# Fitting an antibody Fv to a DUF5640 protein

An isoleucine in a surface loop, with a glycine on one side and an aspartate on the other, marked the site on this target, a DUF5640 domain-containing protein from Bacteroidales. All structures and binding effects here were predicted, not measured, and may be mistaken.

Target sequence, possibly a single domain: MSAVKKFGFLFLLTATMLAIPGCNKEENIVGTWSGYDPIEEISYTYTFNADGSYTLTGTEKGYNGNDGSVEFARFSEFGNYTFSKESSYLTMTGEKGVEVYKATISDKTLILSGIDVFITLTKQ

Starting Fv: VH: EVQLVESGGGLVQPGGSLRLSCAASGFTDDIYVLHWVRQAPGKGLEWVASIFPELGLTSYADSVKGRFTISADTSKNTAYLQMNSLRAEDTAVYYCARPEISVPSGYSGTRYNGFHYWGQGTLVTVSS VL: DIQMTQSPSSLSASVGDRVTITCRASQSGRVTVAWYQQKPGKAPKLLIYSNTNLQSGVPSRFSGSRSGTDFTLTISSLQPEDFATYYCQQNRRLPWTFGQGTKVEIK

Here is the predicted structure of the unmutated complex.
């Protein structure tokens, strides 16, 4: 998506980017977090594992290009993440590339803030 | 009251430089996502650049890449647009803008917010 | 990049008319649109975000909808303060792109 000066070097390490062990200092992001997009009518779930892996599963509302009728597409993504409590940076590396968010956690709420999207999640 | 105020516009010759500022006040969140949007006289809106300083994320329209640099000083709640190698087609009113990023208690989901907050704009004129 | 083709470029209408403005995205799939109103000499004002959501403080006569790649702003009963230029914006994927604008004028 966007090229970022600080993170530009990481897109060249598609197979070995995950060589940094123990980057997650706290287990507070570890777990399963659910969200619902009432605008697109999507239920989705992030699972962050202690081993630095994650999954994202859910459905996404779509429209038939001919008549505009509603269709639901299922999706599943997986990859690896790093999270720094000090910087609040969450980096997720999946099959479609690298995503970076500011991740803030308060009690059962996780907010992922990106340059073009905001995601609020509730711990299961 | 939340407010965005642009400054730094003016008349400049082709090849010259200007630095625009966007001062933000009254926002209660700690996220300083900020966008620059320009509008040439009598024309439509064109997105120029975006910054999320805490993540070190910047993005630029192709028309300005390599010439414009967006930056921020979060201690001053101010974003900047350094415009170098200016061309006549850069003549426009430059707005800074940002989305509403506050989330109601208990909300869960993905949002693609539009730009709710805009400054008044500052005019940049590039001519000989 | 996703281009937004906005139509019509201008229209003339009377107070009380139903007005419809359309933006067509150049690609199918995941496209999200915001709508803005702009009066001469003023910054744009957000009306609709995420295709259909009315921004706080915007009158309920404004509504947004989507059918395929066509995104529509509707003003159900035009008021004197609604004579302005309207823009759509694709804002799900960078680079964000605006439609060319639609000027709504008094008939």
């Amino acid at each position: 998506m966007s090229a970022v000066k600080k993170f530009g070097f990481l897109f060249l390490l598609t197979a070995t980017m995950l060589a940094i062990p123990g980057c997650n200092k706290e287990e507070n992001i570890v777990g399963t977090w659910s969200g619902y997009d009432p605008i697109e009518e999507i239920s989705y779930t992030y699972t962050f594992n202690a081993d630095g892996s994650y999954t994202l599963t859910g459905t996404e509302k779509g429209y038939n290009g001919n008549d505009g009728s509603v269709e639901f597409a299922r999706f599943s993504e997986f990859g690896n993440y790093t999270f720094s409590k000090e910087s609040s940076y969450l980096t997720m590396t999946g099959e479609k590339g690298v995503e970076v968010y500011k991740a803030t956690i308060s009690d059962k709420t996780l907010i992922l803030s990106g340059i073009d999207v905001f995601i609020t999640l509730t711990k299961q | 009251e939340v407010q965005l105020v642009e400054s730094g516009g003016g008349l400049v010759q082709p090849g010259g430089s200007l630095r625009l500022s966007c001062a933000a006040s009254g926002f209660t969140d700690d996220i300083y996502v900020l966008h620059w949007v320009r509008q040439a006289p009598g024309k439509g809106l064109e997105w120029v650049a975006s910054i999320f300083p805490e993540l070190g994320l910047t993005s630029y329209a192709d028309s300005v890449k390599g010439r414009f640099t967006i930056s921020a000083d979060t201690s001053k709640n101010t974003a900047y647009l350094q415009m170098n190698s200016l061309r006549a087609e850069d003549t426009a009113v430059y707005y800074c803008a940002r989305p509403e990023i506050s989330v109601p208690s208990g909300y869960s989901g993905t949002r693609y917010n539009g730009f709710h907050y805009w400054g008044q704009g500052t005019l940049v004129t590039v001519s000989s | 990049d996703i281009q937004m083709t906005q139509s019509p470029s201008s229209l003339s209408a009377s107070v009380g008319d139903r007005v419809t403005i359309t933006c067509r995205a150049s690609q199918s799939g995941r496209v999200t649109v915001a709508w803005y109103q702009q009066k001469p000499g003023k910054a744009p004002k957000l009306l609709i975000y995420s295709n259909t959501n009315l921004q706080s403080g915007v009158p309920s006569r404004f509504s947004g909808s989507r059918s395929g790649t066509d995104f529509t702003l509707t003003i159900s009963s035009l008021q004197p303060e609604d004579f302005a230029t309207y823009y759509c914006q694709q804002n799900r994927r960078l680079p964000w792109t605006f439609g060319q604008g639609t000027k709504v004028e008094i008939k």

Numbering runs sequentially along each chain, not by an antibody scheme. At the start, heavy S50, F52 and L57 gathered around that isoleucine, target I115, and light W96 rested against target D116. Heavy E54 and L55 met the target strands bearing Y89 and K102, while CDR-H3 ran alongside target F118 and T120. This design was the first lead, and each mutant was built from and compared with the current lead.

## Mutant 1

Two heavy substitutions, E to S at position 54 and I to L at position 101, were together predicted to be deleterious. E54 had formed a salt bridge with target K102 and a backbone hydrogen bond to Y89, while I101 had leaned on target F118. Serine cannot supply the charge, and leucine branches differently, but the mutant had no reliable docking, so the cause stayed uncertain.

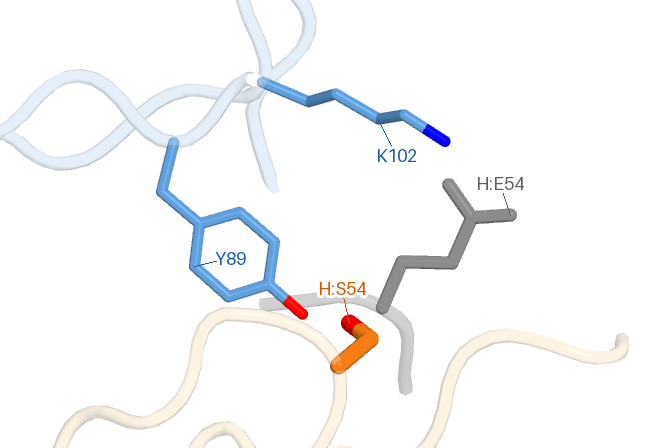
Heavy E54S with target Y89 and K102, showing the old side chain in gray, the new one in orange and target residues in blue. Here and below, any dashes link polar atoms that lie close in one sampled model; the text goes by what most predictions agree on, which may be fewer bonds.

## Mutant 2

Changing heavy F to Q at position 52 and G to D at position 109 was predicted to be neutral. Q52 kept target I115 but lost the ring's contacts with S113 and G114. D109 lay against target V117, without the glycine's backbone hydrogen bond to T120. The Fv moved, and new contacts, including heavy Y107 with target D37, may have offset the losses.

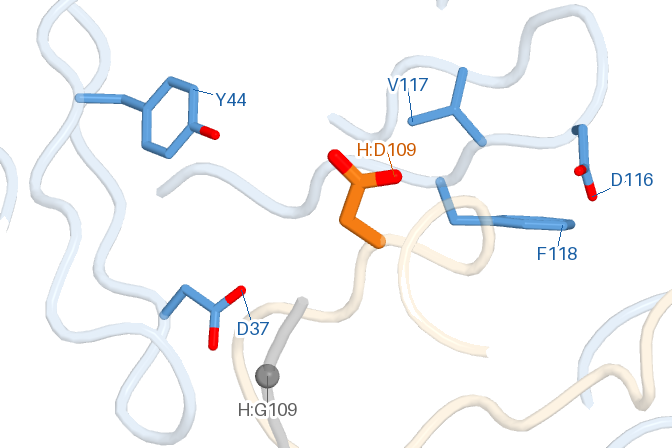
Heavy G109D near target D116, V117 and F118, with the old binder laid onto the new pose.

## Mutant 3

With heavy I to V at position 101 and light W to N at position 96, the Fv was predicted to bind worse. Both substitutions shrank side chains that had touched the target, at F118 and D116 respectively. Lost nonpolar surface was a plausible cause, but the mutant could not be placed with confidence, and neither substitution was tested alone.

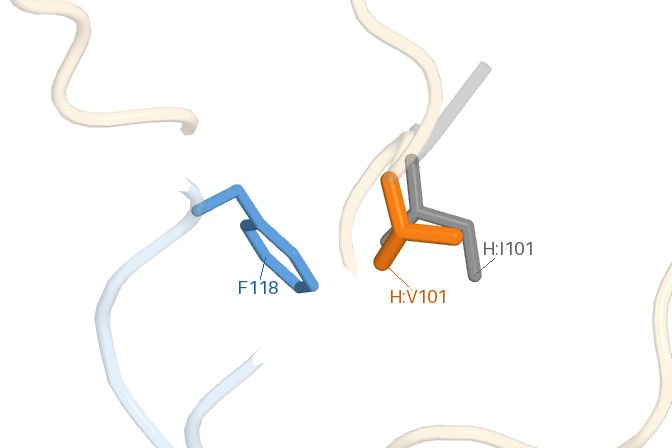
Heavy I101V and target F118, with the mutant laid onto the earlier design's pose.

## Mutant 4

Heavy F to V at position 52, on its own, was predicted to be neutral. Like glutamine, valine retained only target I115. In the altered pose, heavy G109 lost its hydrogen bond to target T120, while heavy Y112 reached target I39 and light T32 reached E40. The aromatic ring appeared dispensable in this background.

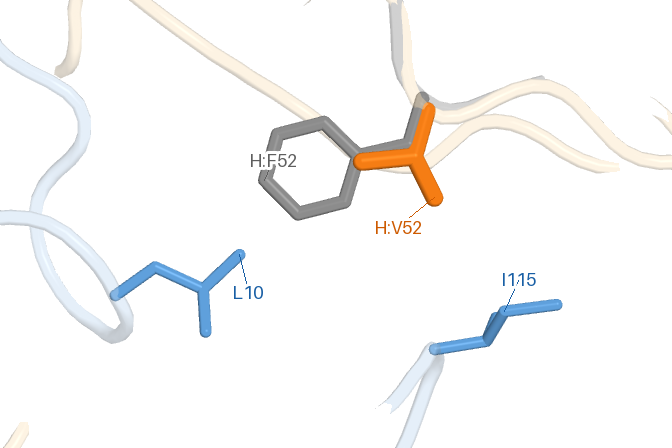
Heavy F52V near target L10 and I115, with the old binder laid onto the new pose.

## Mutant 5

Light L to R at position 94 was predicted to be strongly beneficial. The CDR-L3 leucine had only grazed target I115. Arginine lay against both I115 and D116, forming a salt bridge and a backbone hydrogen bond with the aspartate. Its long stem and positive tip probably suited this pairing of hydrophobic and acidic neighbours. The Fv also resettled, adding hydrogen bonds from heavy S108 and T110 to target T122 and Y36. This mutant became the current lead.

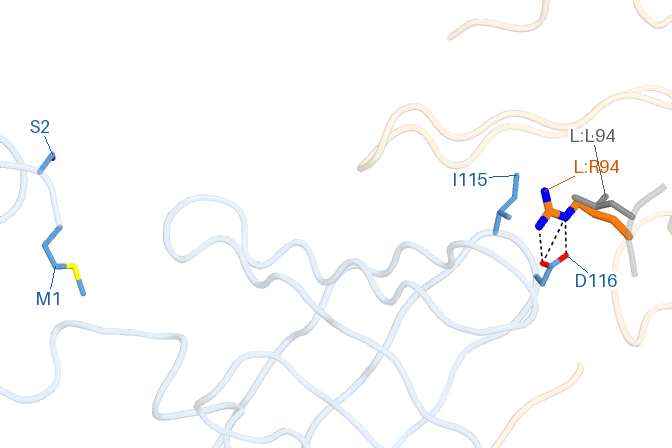
Light L94R with target I115 and D116.

## Mutant 6

The heavy pair F to L at position 52 and L to I at position 57 was predicted to bind worse. L52 held target I115 but not S113 or G114, and residue 57 moved from I115 to V100. The Fv shifted, lost the recently gained hydrogen bonds to target T122 and Y36, and brought light R30 near the like-charged target K96. Since smaller residues at 52 had been tolerated earlier, ring loss alone was not a convincing explanation.

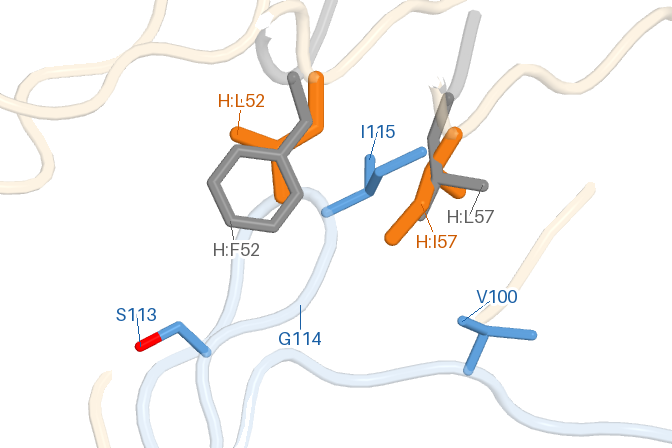
Heavy F52L and L57I with target V100, S113, G114 and I115.

## Mutant 7

A neutral effect was predicted for light S to R at position 50. Arginine turned a marginal contact with target I39 into a firm one but made no salt bridge. Meanwhile the Fv moved, and CDR-H3 lost hydrogen bonds to target T122, Y36 and Y44, perhaps cancelling the gain.

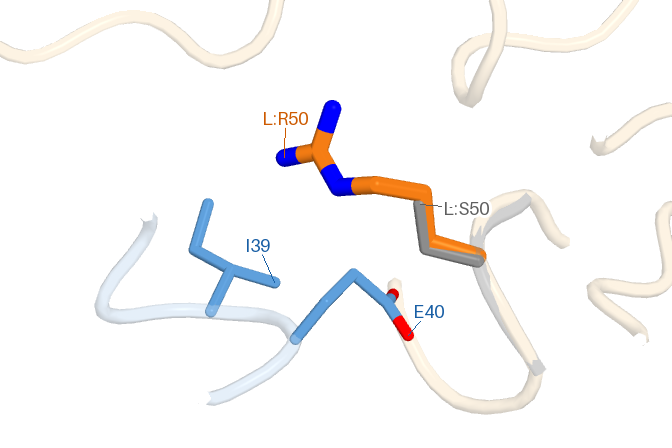
Light S50R near target I39 and E40, with the old binder laid onto the new pose.

## Mutant 8

Heavy Y to F at position 107 was predicted to leave binding about the same. Phenylalanine sat more fully against target T120, which tyrosine had only brushed, while light R30 approached the positive target K96. The hydroxyl seemed to contribute little, and Y107 stayed.

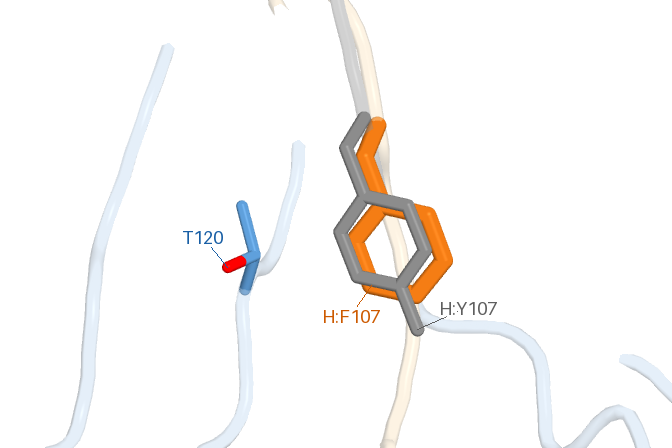
Heavy Y107F beside target T120.

## Mutant 9

Heavy E to D at position 54, combined with L to F at position 55, was predicted to be deleterious. Local contacts did not explain this: D54 kept the salt bridge to target K102 and the backbone hydrogen bond to Y89, while F55 covered Y89, V100 and Y101 and added K102. Farther away, however, light R94 lost its backbone hydrogen bond and close fit to target D116, which may have been the cost.

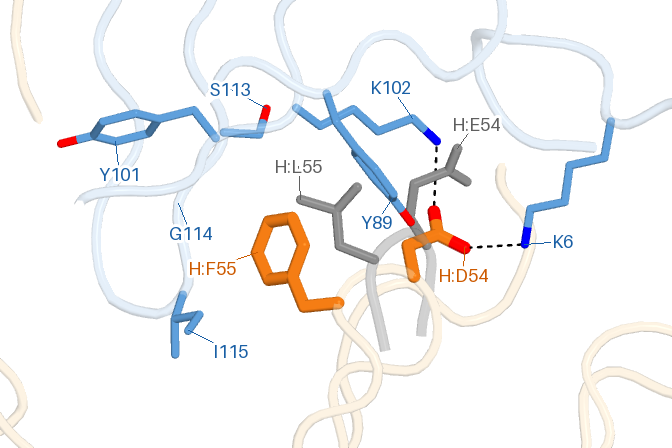
Heavy L55F and E54D with target Y89, Y101 and K102.

## Mutant 10

Substituting heavy P to I at position 104 and T to Y at position 110 was predicted to be beneficial. The proline had made no lasting contact, whereas isoleucine met target P38 and I39. Y110 traded the threonine's hydrogen bonds to target Y36 and Y44 for contact with F118. CDR-H3 also lost hydrogen bonds to target F118, T120 and T122 as the pose changed, but heavy R111 gained a salt bridge with target D37. Hydrophobic contact and charge pairing apparently outweighed the losses, though neither substitution could be credited alone. Both entered the current lead.

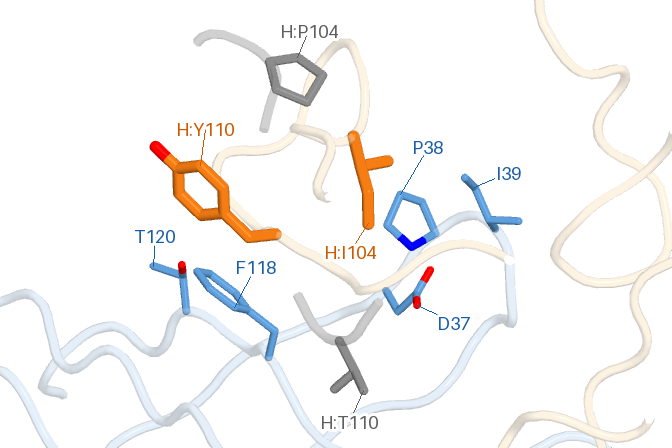
Heavy T110Y and P104I near target P38, I39 and F118, with the old binder laid onto the new pose.

## Mutant 11

The mutant carrying heavy L to R at position 57 and G to W at position 109 was predicted to bind much worse. L57 had rested on target V100, whereas arginine only skimmed E99, V100 and I115. Tryptophan spread across target Y36 to I39, where glycine had merely brushed T120, and the Fv moved. A charge at a hydrophobic patch or excess bulk in CDR-H3 could each have been responsible.

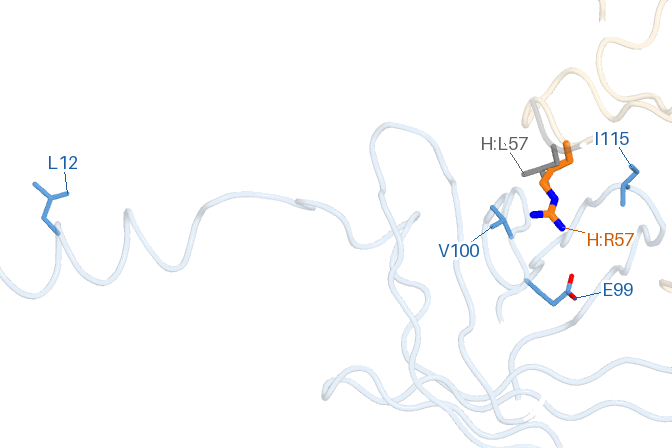
Heavy L57R with target E99, V100 and I115.

## Mutant 12

Heavy G to Q at position 109 was predicted to be neutral. Glutamine improved on the glycine's faint contact with target T120 and hydrogen-bonded to the backbones of Y36 and T120. Such bonds may only have repaid the cost of shedding water and ordering a flexible side chain. G109 was retained.

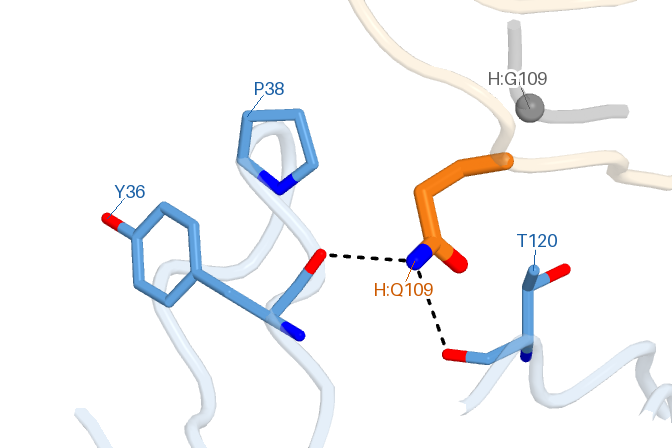
Heavy G109Q near target Y36, P38 and T120, with the old binder laid onto the new pose.

## Mutant 13

Heavy Y to P at position 112 was predicted to be deleterious. Tyrosine had hydrogen-bonded to the backbone of target G114 and lain along D116, V117 and F118. Proline kept only F118, and in the changed pose heavy Y110 left target F118 for I39. The tyrosine probably anchored CDR-H3 to this loop, although proline's backbone constraint may also have mattered.

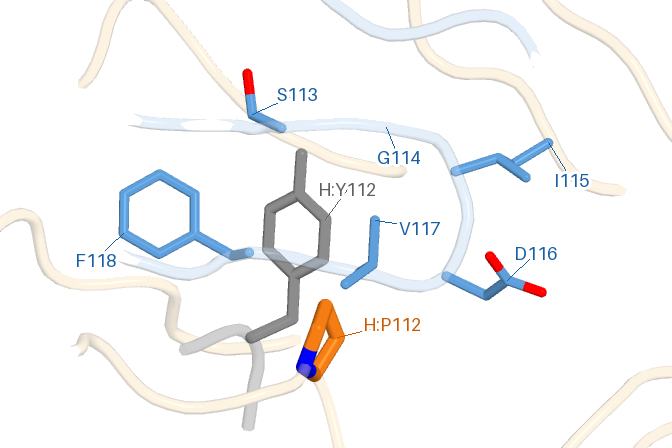
Heavy Y112P with target G114, D116, V117 and F118.

## Mutant 14

With heavy F to Y at position 52 and light G to Y at position 29, the Fv was predicted to bind better. Heavy Y52 kept target G114 and I115 and now hydrogen-bonded to S113, a natural role for the added hydroxyl. Light Y29 covered target E60, K61, G62 and A73, where glycine had made no stable contact. As the Fv adjusted, light S28 also hydrogen-bonded to the backbone of target Y63. The tyrosines' separate contributions were unknown, and both joined the current lead.

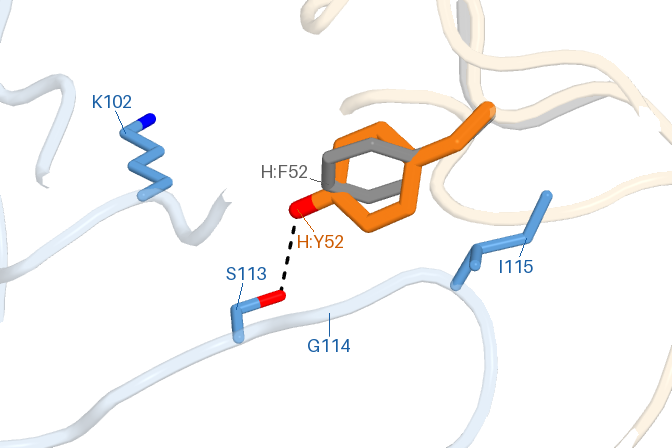
Heavy F52Y near target S113, G114 and I115, with the old binder laid onto the new pose.

## Mutant 15

Two CDR-H1 substitutions, heavy G to R at position 26 and Y to D at position 32, were predicted to be strongly deleterious. Neither position touched the target consistently before or after, and light R92 losing target V117 hardly explained so large a drop. The original residues may have supported the shape of the binding loops.

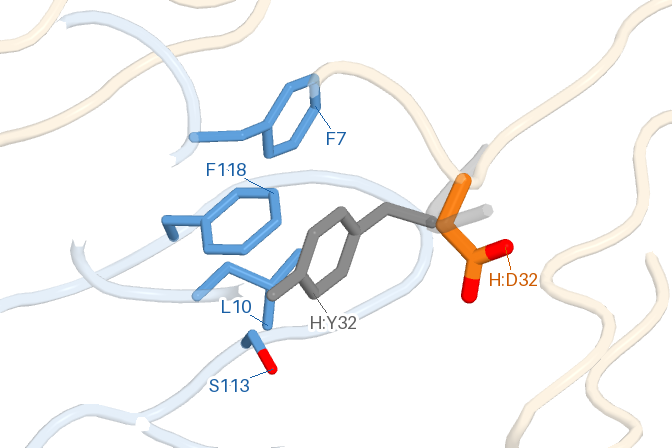
Heavy Y32D with target F7, L10, S113 and F118.

## Mutant 16

Heavy G to Q at position 109, paired with light N to S at position 53, was predicted to be neutral. Q109 again hydrogen-bonded to the backbones of target Y36 and T120. Heavy S108 gained a backbone hydrogen bond to target T120 as heavy Y107 lost contact with it, suggesting an even exchange. Light 53 had no persistent target contact in either form. Neither substitution was kept.

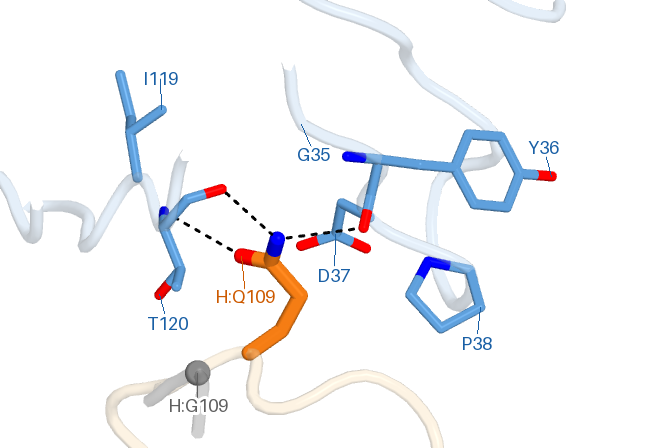
Heavy G109Q with target Y36, D37, P38 and T120.

## The resulting design

Mutant 14 was the best overall, carrying light G29Y and L94R and heavy F52Y, P104I and T110Y. It was predicted to bind much better than the starting Fv, with a confidently modelled interface.

Final Fv: VH: EVQLVESGGGLVQPGGSLRLSCAASGFTDDIYVLHWVRQAPGKGLEWVASIYPELGLTSYADSVKGRFTISADTSKNTAYLQMNSLRAEDTAVYYCARPEISVISGYSGYRYNGFHYWGQGTLVTVSS VL: DIQMTQSPSSLSASVGDRVTITCRASQSYRVTVAWYQQKPGKAPKLLIYSNTNLQSGVPSRFSGSRSGTDFTLTISSLQPEDFATYYCQQNRRRPWTFGQGTKVEIK

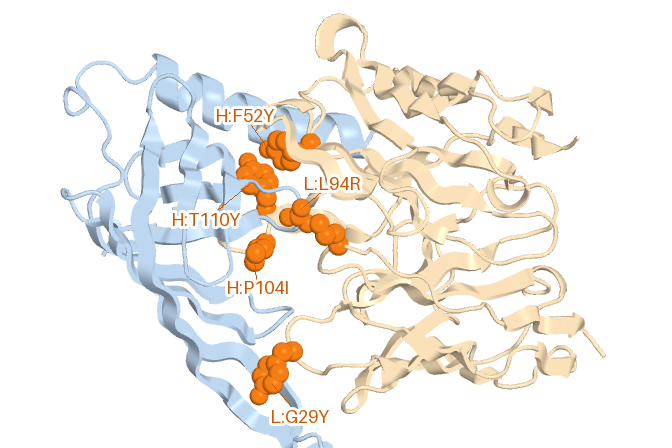
The final complex, with the target pale blue, the binder pale orange and side chains differing from the start as orange spheres.

## What this target wants

The predictions favored positive charge placed directly against the target's acidic residues. The clearest case was light R94 at target D116. In the final model, heavy R111 also paired with target D37 and E40, light R92 with E40, and light R30 with E60. Target K102 took the opposite charge, from heavy E54.

They also favored hydrophobic and aromatic cover. Heavy Y52 and L57 and light W96 surrounded target I115, while heavy I101, Y110 and Y112 met target F118, with Y112 also bonding to the G114 backbone. Heavy L55 covered target Y89 and V100, heavy I104 reached P38, and light Y29 extended the interface over E60 to G62. Much of this support came from paired substitutions.

Extra contacts from light R50, heavy F107 or heavy Q109 brought no predicted gain. The predictions argued against proline at heavy 112 and, with blame unresolved within each pair, against replacing heavy L57, E54 or I101, shrinking light W96, putting tryptophan at heavy 109, or charging heavy 26 and 32, even though those last two made no steady contact with the target.